# Shaping a minibinder against a bacterial DUF1697 protein

The starting design is a 65-residue minibinder built mostly from three helices, and the modelling cannot say with confidence how it sits on its target, a bacterial DUF1697 domain-containing protein.

Target sequence: MARYAAFLRGVSPMNAKMPELKRAFESAGFSEVRTLLSSGNVVFSARKAPNQAIADKAERVMKRELPTAFVAFVRAQEELEELVATSVFDRFRLAEGSKRVVTFLREPSAKTVTLPPERDGARILATEGLHALSAYVPSPGDPAFMRLIERTFGKDVTTRTWDTVAKVLKAACE

Starting binder sequence: MTKEETMKKFQEIFNYYEENGKKEISNESFFFQILVKFKDNPQKKADYLLEFMKEVEKEGYSFYF

Co-folded model of the target and the binder:
Amino acid sequence: MARYAAFLRGVSPMNAKMPELKRAFESAGFSEVRTLLSSGNVVFSARKAPNQAIADKAERVMKRELPTAFVAFVRAQEELEELVATSVFDRFRLAEGSKRVVTFLREPSAKTVTLPPERDGARILATEGLHALSAYVPSPGDPAFMRLIERTFGKDVTTRTWDTVAKVLKAACE
Amino acid sequence: MTKEETMKKFQEIFNYYEENGKKEISNESFFFQILVKFKDNPQKKADYLLEFMKEVEKEGYSFYF
């Protein structure tokens, strides 16, 4: 058995209840299932398998048992440990009040992707494997950061604050 | 924070999407802004958020994921 986290794209209180997500993951045969926060973060145990195989299984079960099927981005606990240990944020002077953010990618970013310059106070700092690391100073409600992410990486991604990723890793390790 | 104060903050966030003229709103984007604004899990305010989103949908907007 190995420990995993699933980050579900597009979850909100309007379209998913956390107990329903928990039951769906349990019905997929995953054990020790915990849901965290309202943005669709699920930690669980499963037989060791490729992340995409685990994601496909979770998506099939959600499609069968929930009103809305969510796209899943799965990471093993060890991958999250490496992510949280990153030095990328230390290499940049971040503006005061910056939020650190992770975007989970489906595929490694193309090696020739030129990271866009800072736009509207948002900056993609680097990509590391399946993760894009960003910082921006929030202006409440302004979607400029999320537009930058979508324009750069497309829609087959999901985004979390650094604080959320840390909470998910902590829950996976408990 | 009261219900009225919470609903005003939802409206402030939503105004960015309204001012950009889009009727199709990314749930990923909108809820990310909610999480950033409230810092903690907004589950405590989930009923208020559901009510707000339903009222906005009556005005012709839709949320996609």

All structures here, and all verdicts on whether binding rises, falls or holds, are computed rather than measured. Each mutant is made from the running best and compared with it. Mutations are always in the binder.

## The binder's helices and tail

What happens on changing glutamate 57 to lysine? Predicted binding is reduced. The mutation reverses a charge on helix 3, but neither version has a reliable placement, so no particular target residue can be blamed.

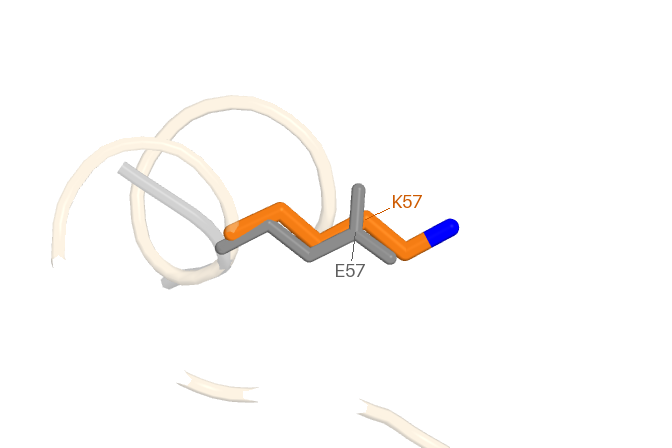
Glutamate 57 (gray) to lysine (orange), with the old binder laid onto the new pose and no target residue (otherwise blue) near enough to draw. In every panel, a dashed line is a polar contact in that particular model; the text goes by what most predictions agree on, which may be fewer bonds.

How does serine 29 to glycine fare? It underperforms in silico. Glycine tends to loosen helices and may do so in helix 2, though the binder still has no settled position from which to judge.

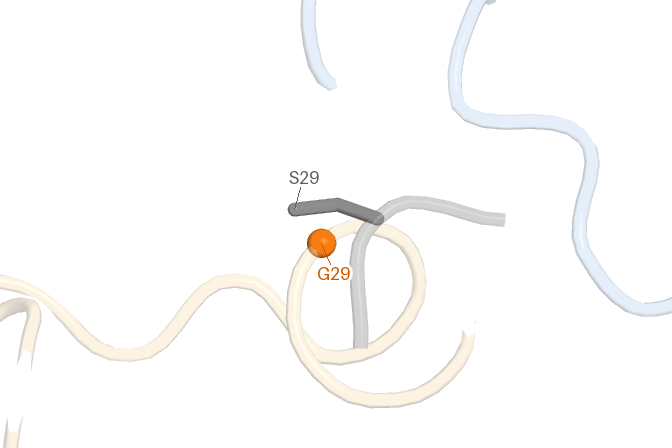
Serine 29 to glycine, with the old binder laid onto the new pose and no target residue in range.

What about tyrosine 17 to isoleucine? This is predicted to be harmful. Helix 1 trades an aromatic ring for a smaller, branched side chain, and the docking is too uncertain to explain the loss.

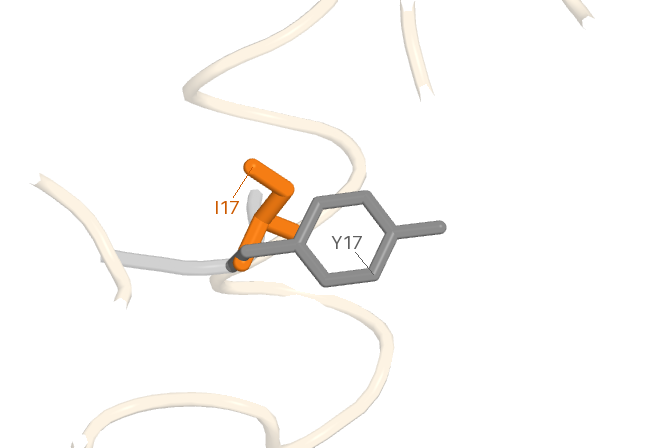
Tyrosine 17 to isoleucine, with the old binder overlaid on the new pose and no target residue nearby.

What comes of pairing asparagine 27 to glycine with glutamate 28 to tryptophan? The modelled interaction gets weaker. Helix 2 gains flexibility and bulk while losing a negative charge, but the two mutations cannot be judged separately, and the pose remains unresolved.

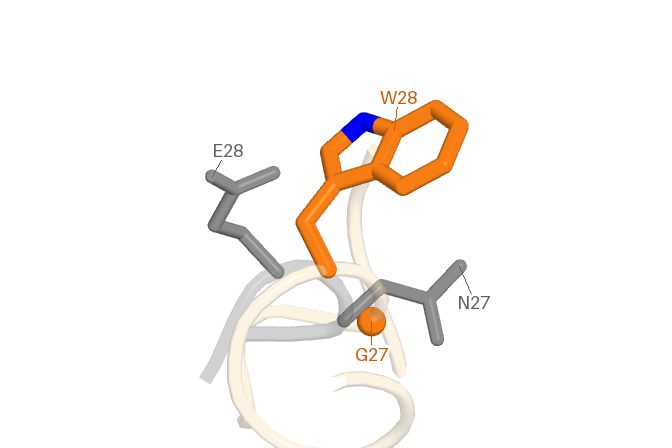
Asparagine 27 to glycine and glutamate 28 to tryptophan, with the old binder laid onto the new pose and no target residue in range.

Does phenylalanine 32 to isoleucine make a difference? It is expected to reduce affinity. Isoleucine offers less surface than the ring it replaces in helix 2, although there are no trustworthy contacts to confirm that as the cause. The starting design remains the running best.

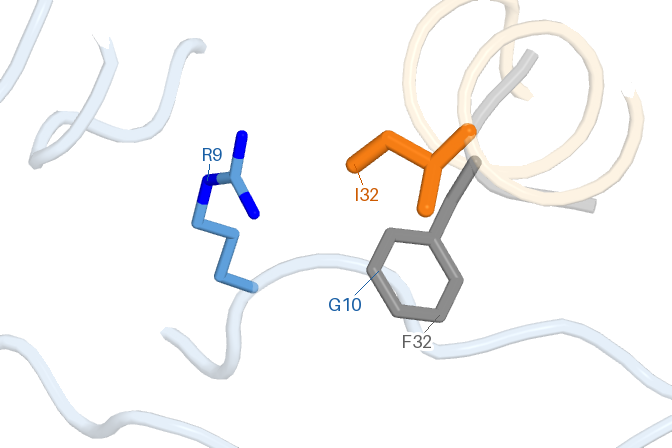
Phenylalanine 32 to isoleucine near target Arg9 and Gly10, with the old binder laid onto the new pose.

And phenylalanine 65 to asparagine, at the tip of the tail? Predicted binding is greatly improved, and this mutant becomes the running best. The binder now takes a definite position, with Asn65 against the target's Gly10. A small polar amide may suit the chain end and this target loop better than a large greasy ring, though that contact alone hardly explains so large a gain.

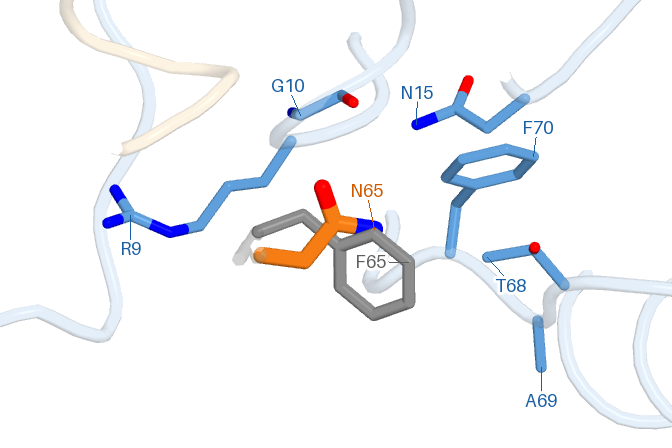
Phenylalanine 65 to asparagine, with target residues including Arg9, Gly10, Asn15 and Phe70.

## Helix 1 and the target loop around Asp142

What does tyrosine 16 to phenylalanine do? Predicted binding is essentially unchanged, so tyrosine stays. The binder's Tyr16 lies along target Gly141, Asp142 and Pro143 and hydrogen-bonds to Arg147. Phenylalanine loses that bond but covers the same stretch and adds the target's Pro140. Elsewhere, binder Tyr17 meets target Pro143, while binder Pro42 leaves target Leu37. The hydroxyl appears dispensable.

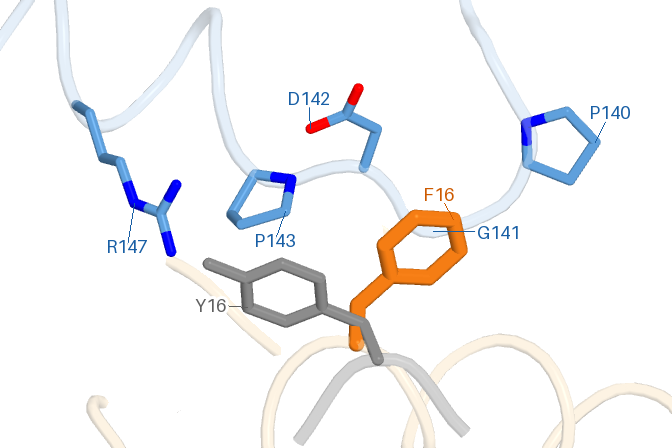
Tyrosine 16 to phenylalanine beside target Pro140 through Pro143 and Arg147.

What if tyrosine 16 to phenylalanine comes with proline 42 to aspartate? The pair is predicted to be harmless but no real help, and neither is kept. Phe16 again lines the target loop from Pro140 to Pro143. The binder's Pro42 rests against target Leu37, whereas Asp42 finds no lasting partner. Binder Tyr17 and Phe31 pick up target Pro143 and Val11 respectively, and binder Gln33 hydrogen-bonds to the backbone of target Asp142, all without a net benefit.

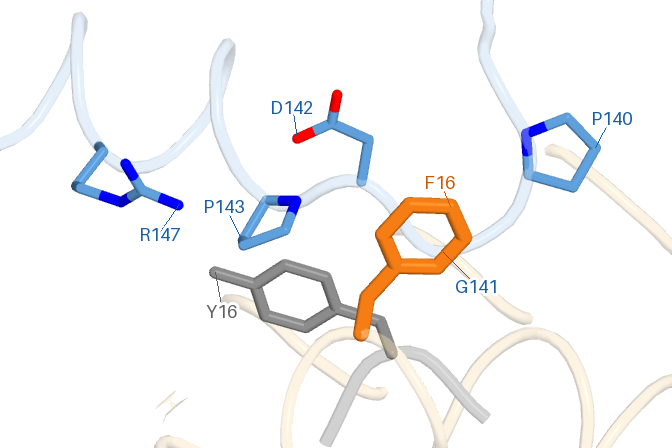
Tyrosine 16 to phenylalanine in the double mutant, beside target Pro140 through Pro143 and Arg147.

How about tyrosine 16 to asparagine? The modelled interaction gets much weaker, and the mutant is dropped. Where tyrosine lies firmly along the target loop, asparagine leaves the whole binder without a dependable placement. Since phenylalanine is tolerated, the likely requirement is a broad ring that can cover the target's Gly141 and Pro143, which a short amide cannot supply.

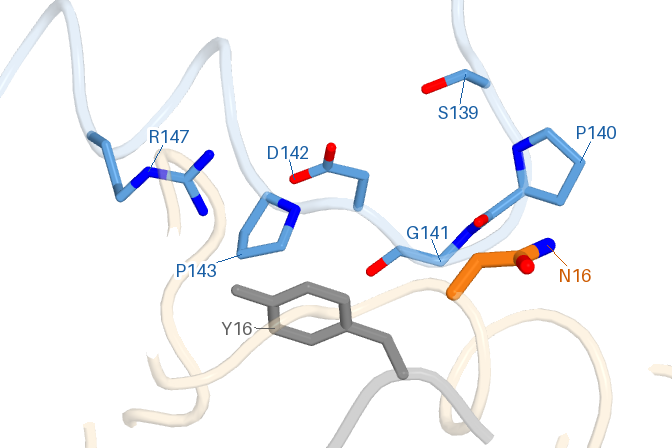
Tyrosine 16 to asparagine, with the mutant laid onto the earlier pose beside target Ser139 through Pro143 and Arg147.

## Helix 2 and the loop that follows

What follows from changing phenylalanine 31 to methionine? This mutant far outperforms the running best in silico and replaces it. Phe31 touches the target's Pro13, Ser38 and Ser39, while Met31 settles against its Ser12 and Pro13. Binder Gln33 also gains a hydrogen bond to the backbone of target Asp142. Methionine is hydrophobic but slim and flexible, so it may fit beside these target loops more easily and let helix 2 seat better.

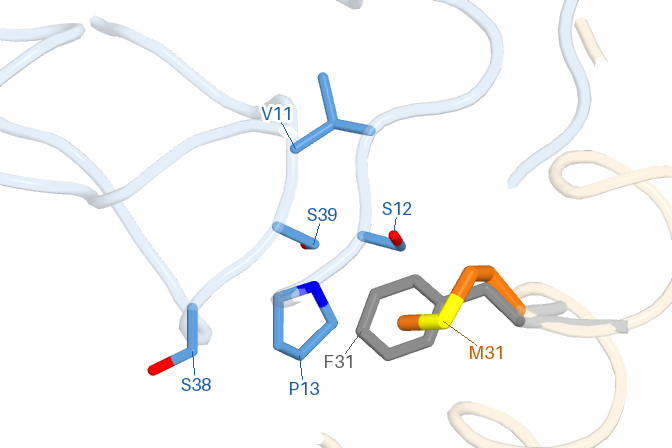
Phenylalanine 31 to methionine among target Val11, Ser12, Pro13, Ser38 and Ser39.

Does proline 42 to aspartate matter on its own? Predicted binding stays about level, and proline is retained. In this design Pro42 only grazes target Leu37 and Ser38, and aspartate makes no persistent contact, so little seems to be at stake here.

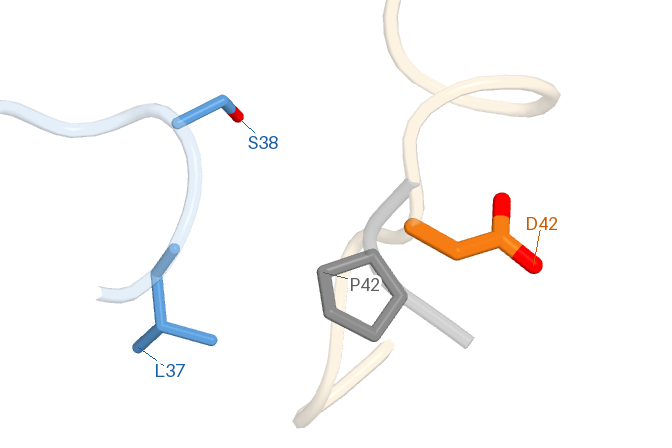
Proline 42 to aspartate near target Leu37 and Ser38.

Next door, what is the effect of asparagine 41 to phenylalanine? It is expected to enhance affinity and is carried forward. Asn41 has no stable hold on the target. Phe41 leans on target Leu37, and the backbones of binder Phe41 and Gln43 both hydrogen-bond to target Ser38. Plausibly, the hydrophobic pairing of ring and leucine draws the loop close enough for those bonds to form.

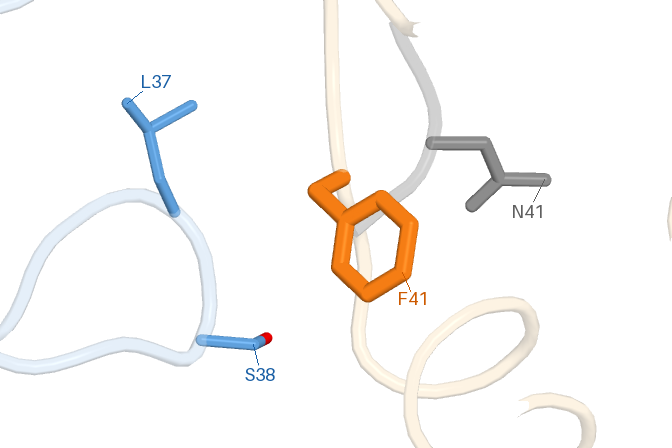
Asparagine 41 to phenylalanine by target Leu37 and Ser38, with the old binder laid onto the new pose.

How do serine 29 to threonine and lysine 39 to proline perform together? The modelled interaction gets stronger, and both join the running best. Thr29 keeps serine's contact with target Met146 and also reaches Pro143. Pro39 preserves a backbone hydrogen bond to target Lys167 while removing a positive charge from beside target Lys99, and binder Asp40 gains a salt bridge to Lys167.

In exchange, the binder's Gln33 loses its bond to target Asp142, and its Met53 and Lys54 part from target Ser12 and Met14 respectively. Better packing and less repulsion could both contribute, so neither mutation can take the credit alone.

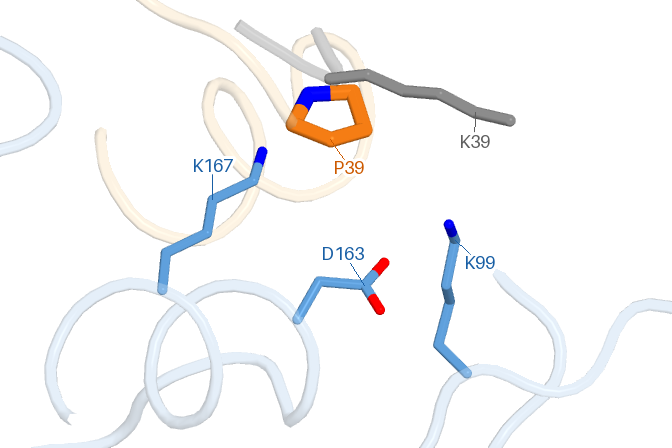
Lysine 39 to proline near target Lys99, Asp163 and Lys167.

## Across the face of helices 2 and 3

What does an extra carbon do, in valine 36 to isoleucine? The mutation is predicted to be neutral, and valine stays. Val36 sits against target Lys99 and Pro138, and isoleucine extends that reach to Tyr136 and Thr161. There seems to be room for it, but touching more of the target does not automatically help.

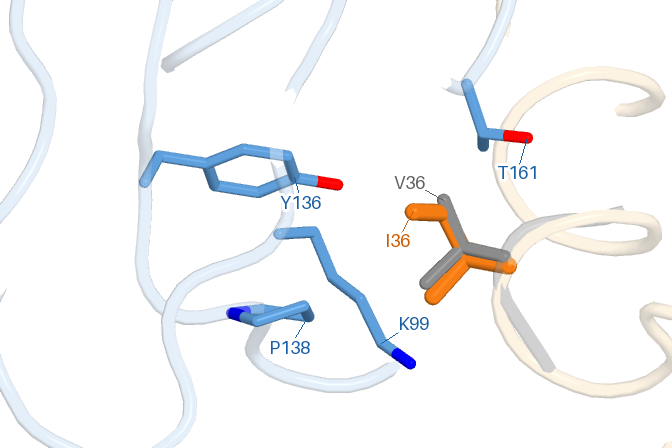
Valine 36 to isoleucine among target Lys99, Tyr136, Pro138 and Thr161.

On helix 3, how does leucine 50 to methionine compare? Predicted binding is much the same, so leucine is kept. Leu50 covers target Pro13 and Met14, whereas methionine touches only Pro13. The target's Met14 meanwhile gains binder Lys54 as a neighbour and loses binder Glu57, which looks like an even reshuffle.

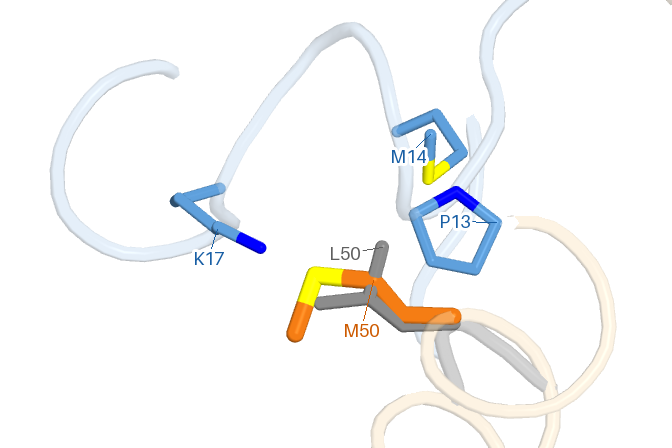
Leucine 50 to methionine near target Pro13, Met14 and Lys17.

Back in the connecting loop, what about proline 39 to tyrosine? It is predicted to be very harmful and is rejected. Tyrosine keeps the backbone bond to target Lys167 and adds contact with Asp163, but the interface frays elsewhere. Binder Glu28 loses its salt bridge to target Arg160, and binder Phe32 and Phe41 come away from target Thr161 and Leu37 respectively. A bulky ring in place of rigid proline may reshape the loop and shift helix 2.

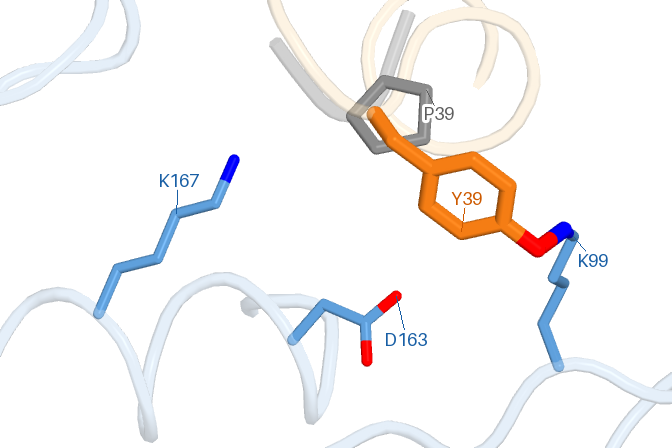
Proline 39 to tyrosine near target Lys99, Asp163 and Lys167.

What happens with phenylalanine 32 to leucine? Predicted binding is reduced, and phenylalanine remains. Its ring spans a largely hydrophobic target patch made of Val101, Tyr136, Phe145, Met146, Thr159, Arg160 and Thr161. Leucine no longer reaches Val101, Tyr136 or Thr161, and the binder's backbone bonds to target Ser38 disappear. New contacts from binder Met31, Leu35 and Met53 to target Ser39, Leu37 and Ser12 do not compensate. With isoleucine also faring worse earlier, this patch seems to call for an aromatic ring.

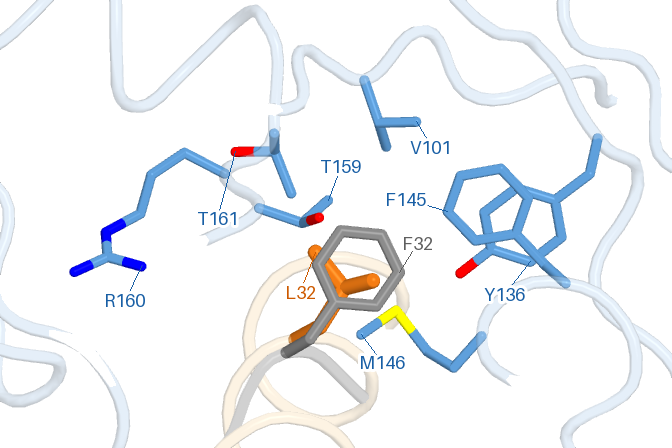
Phenylalanine 32 to leucine among target Val101, Tyr136, Phe145, Met146 and Thr159 through Thr161.

And how does alanine 46 to leucine fare? It underperforms in silico and is not kept. Ala46 just brushes target Pro13 and Ser38, while leucine presses against both. Binder Leu35 and Lys54 gain contact with target Ser39 and Met14, but binder Phe41 leaves target Leu37, and the backbone bonds from Phe41 and Gln43 to target Ser38 are lost. The larger side chain probably props the neighbouring loop away from the target.

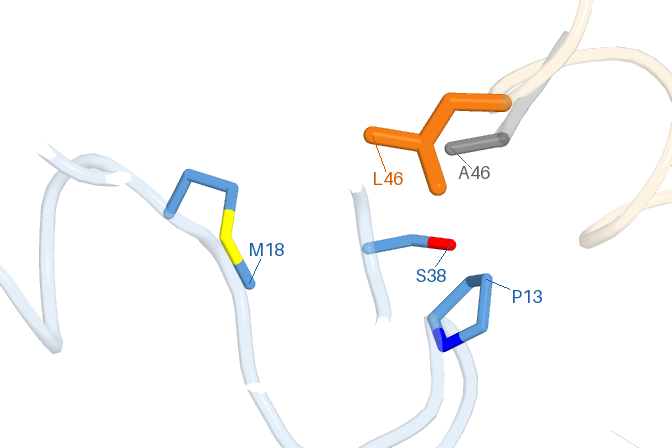
Alanine 46 to leucine near target Pro13, Met18 and Ser38.

## The whole interface

The best design overall carries serine 29 to threonine, phenylalanine 31 to methionine, lysine 39 to proline, asparagine 41 to phenylalanine and phenylalanine 65 to asparagine. Its predicted binding is far better than that of the starting design, and its interface is modelled with confidence.

Its sequence: MTKEETMKKFQEIFNYYEENGKKEISNETFMFQILVKFPDFPQKKADYLLEFMKEVEKEGYSFYN

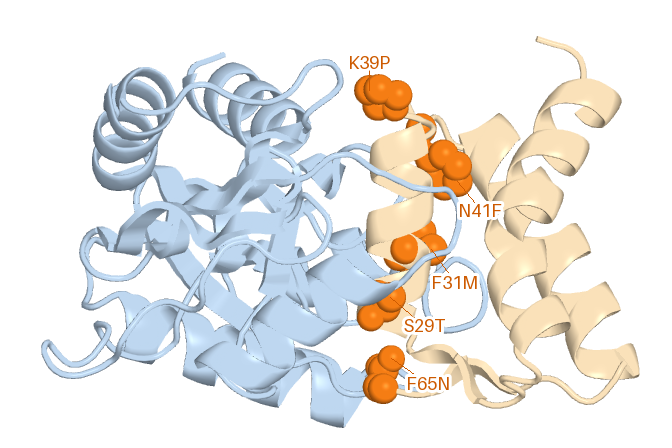
The final complex, with the target pale blue, the binder pale orange and the side chains that differ from the start as orange spheres.

## What this target wants from a binder

At the centre, the predictions favor a helix with an aromatic ring at binder position 32, lying in the target patch around Phe145 and Met146. Nearby, binder Glu28 forms a salt bridge with target Arg160 and hydrogen-bonds to Thr158 and the backbones of Gly10 and Thr159, which argues for an acid there, although it is never mutated alone. At binder position 31, flexible methionine is strongly preferred to phenylalanine.

Around that core, they favor rings at binder position 16, against target Gly141 to Pro143, and at position 41, against target Leu37, with the binder's backbone close enough to bond to Ser38. Hydrophobic side chains on helix 3 cover target Pro13 and Met14, and the binder's tail does much better ending in asparagine than in phenylalanine. Binder Thr29 and Pro39 are favored as a pair, with Asp40 facing the target's Lys167.

The predictions warn against losing the ring at binder position 16 or 32, adding bulk at 39 or 46 and, on less certain structural grounds, placing glycine at 29, isoleucine at 17 or lysine at 57. The swaps tried at 36, 42 and 50 make little difference. A larger side chain is best judged by the whole modelled interface, since a contact gained locally can cost better ones elsewhere.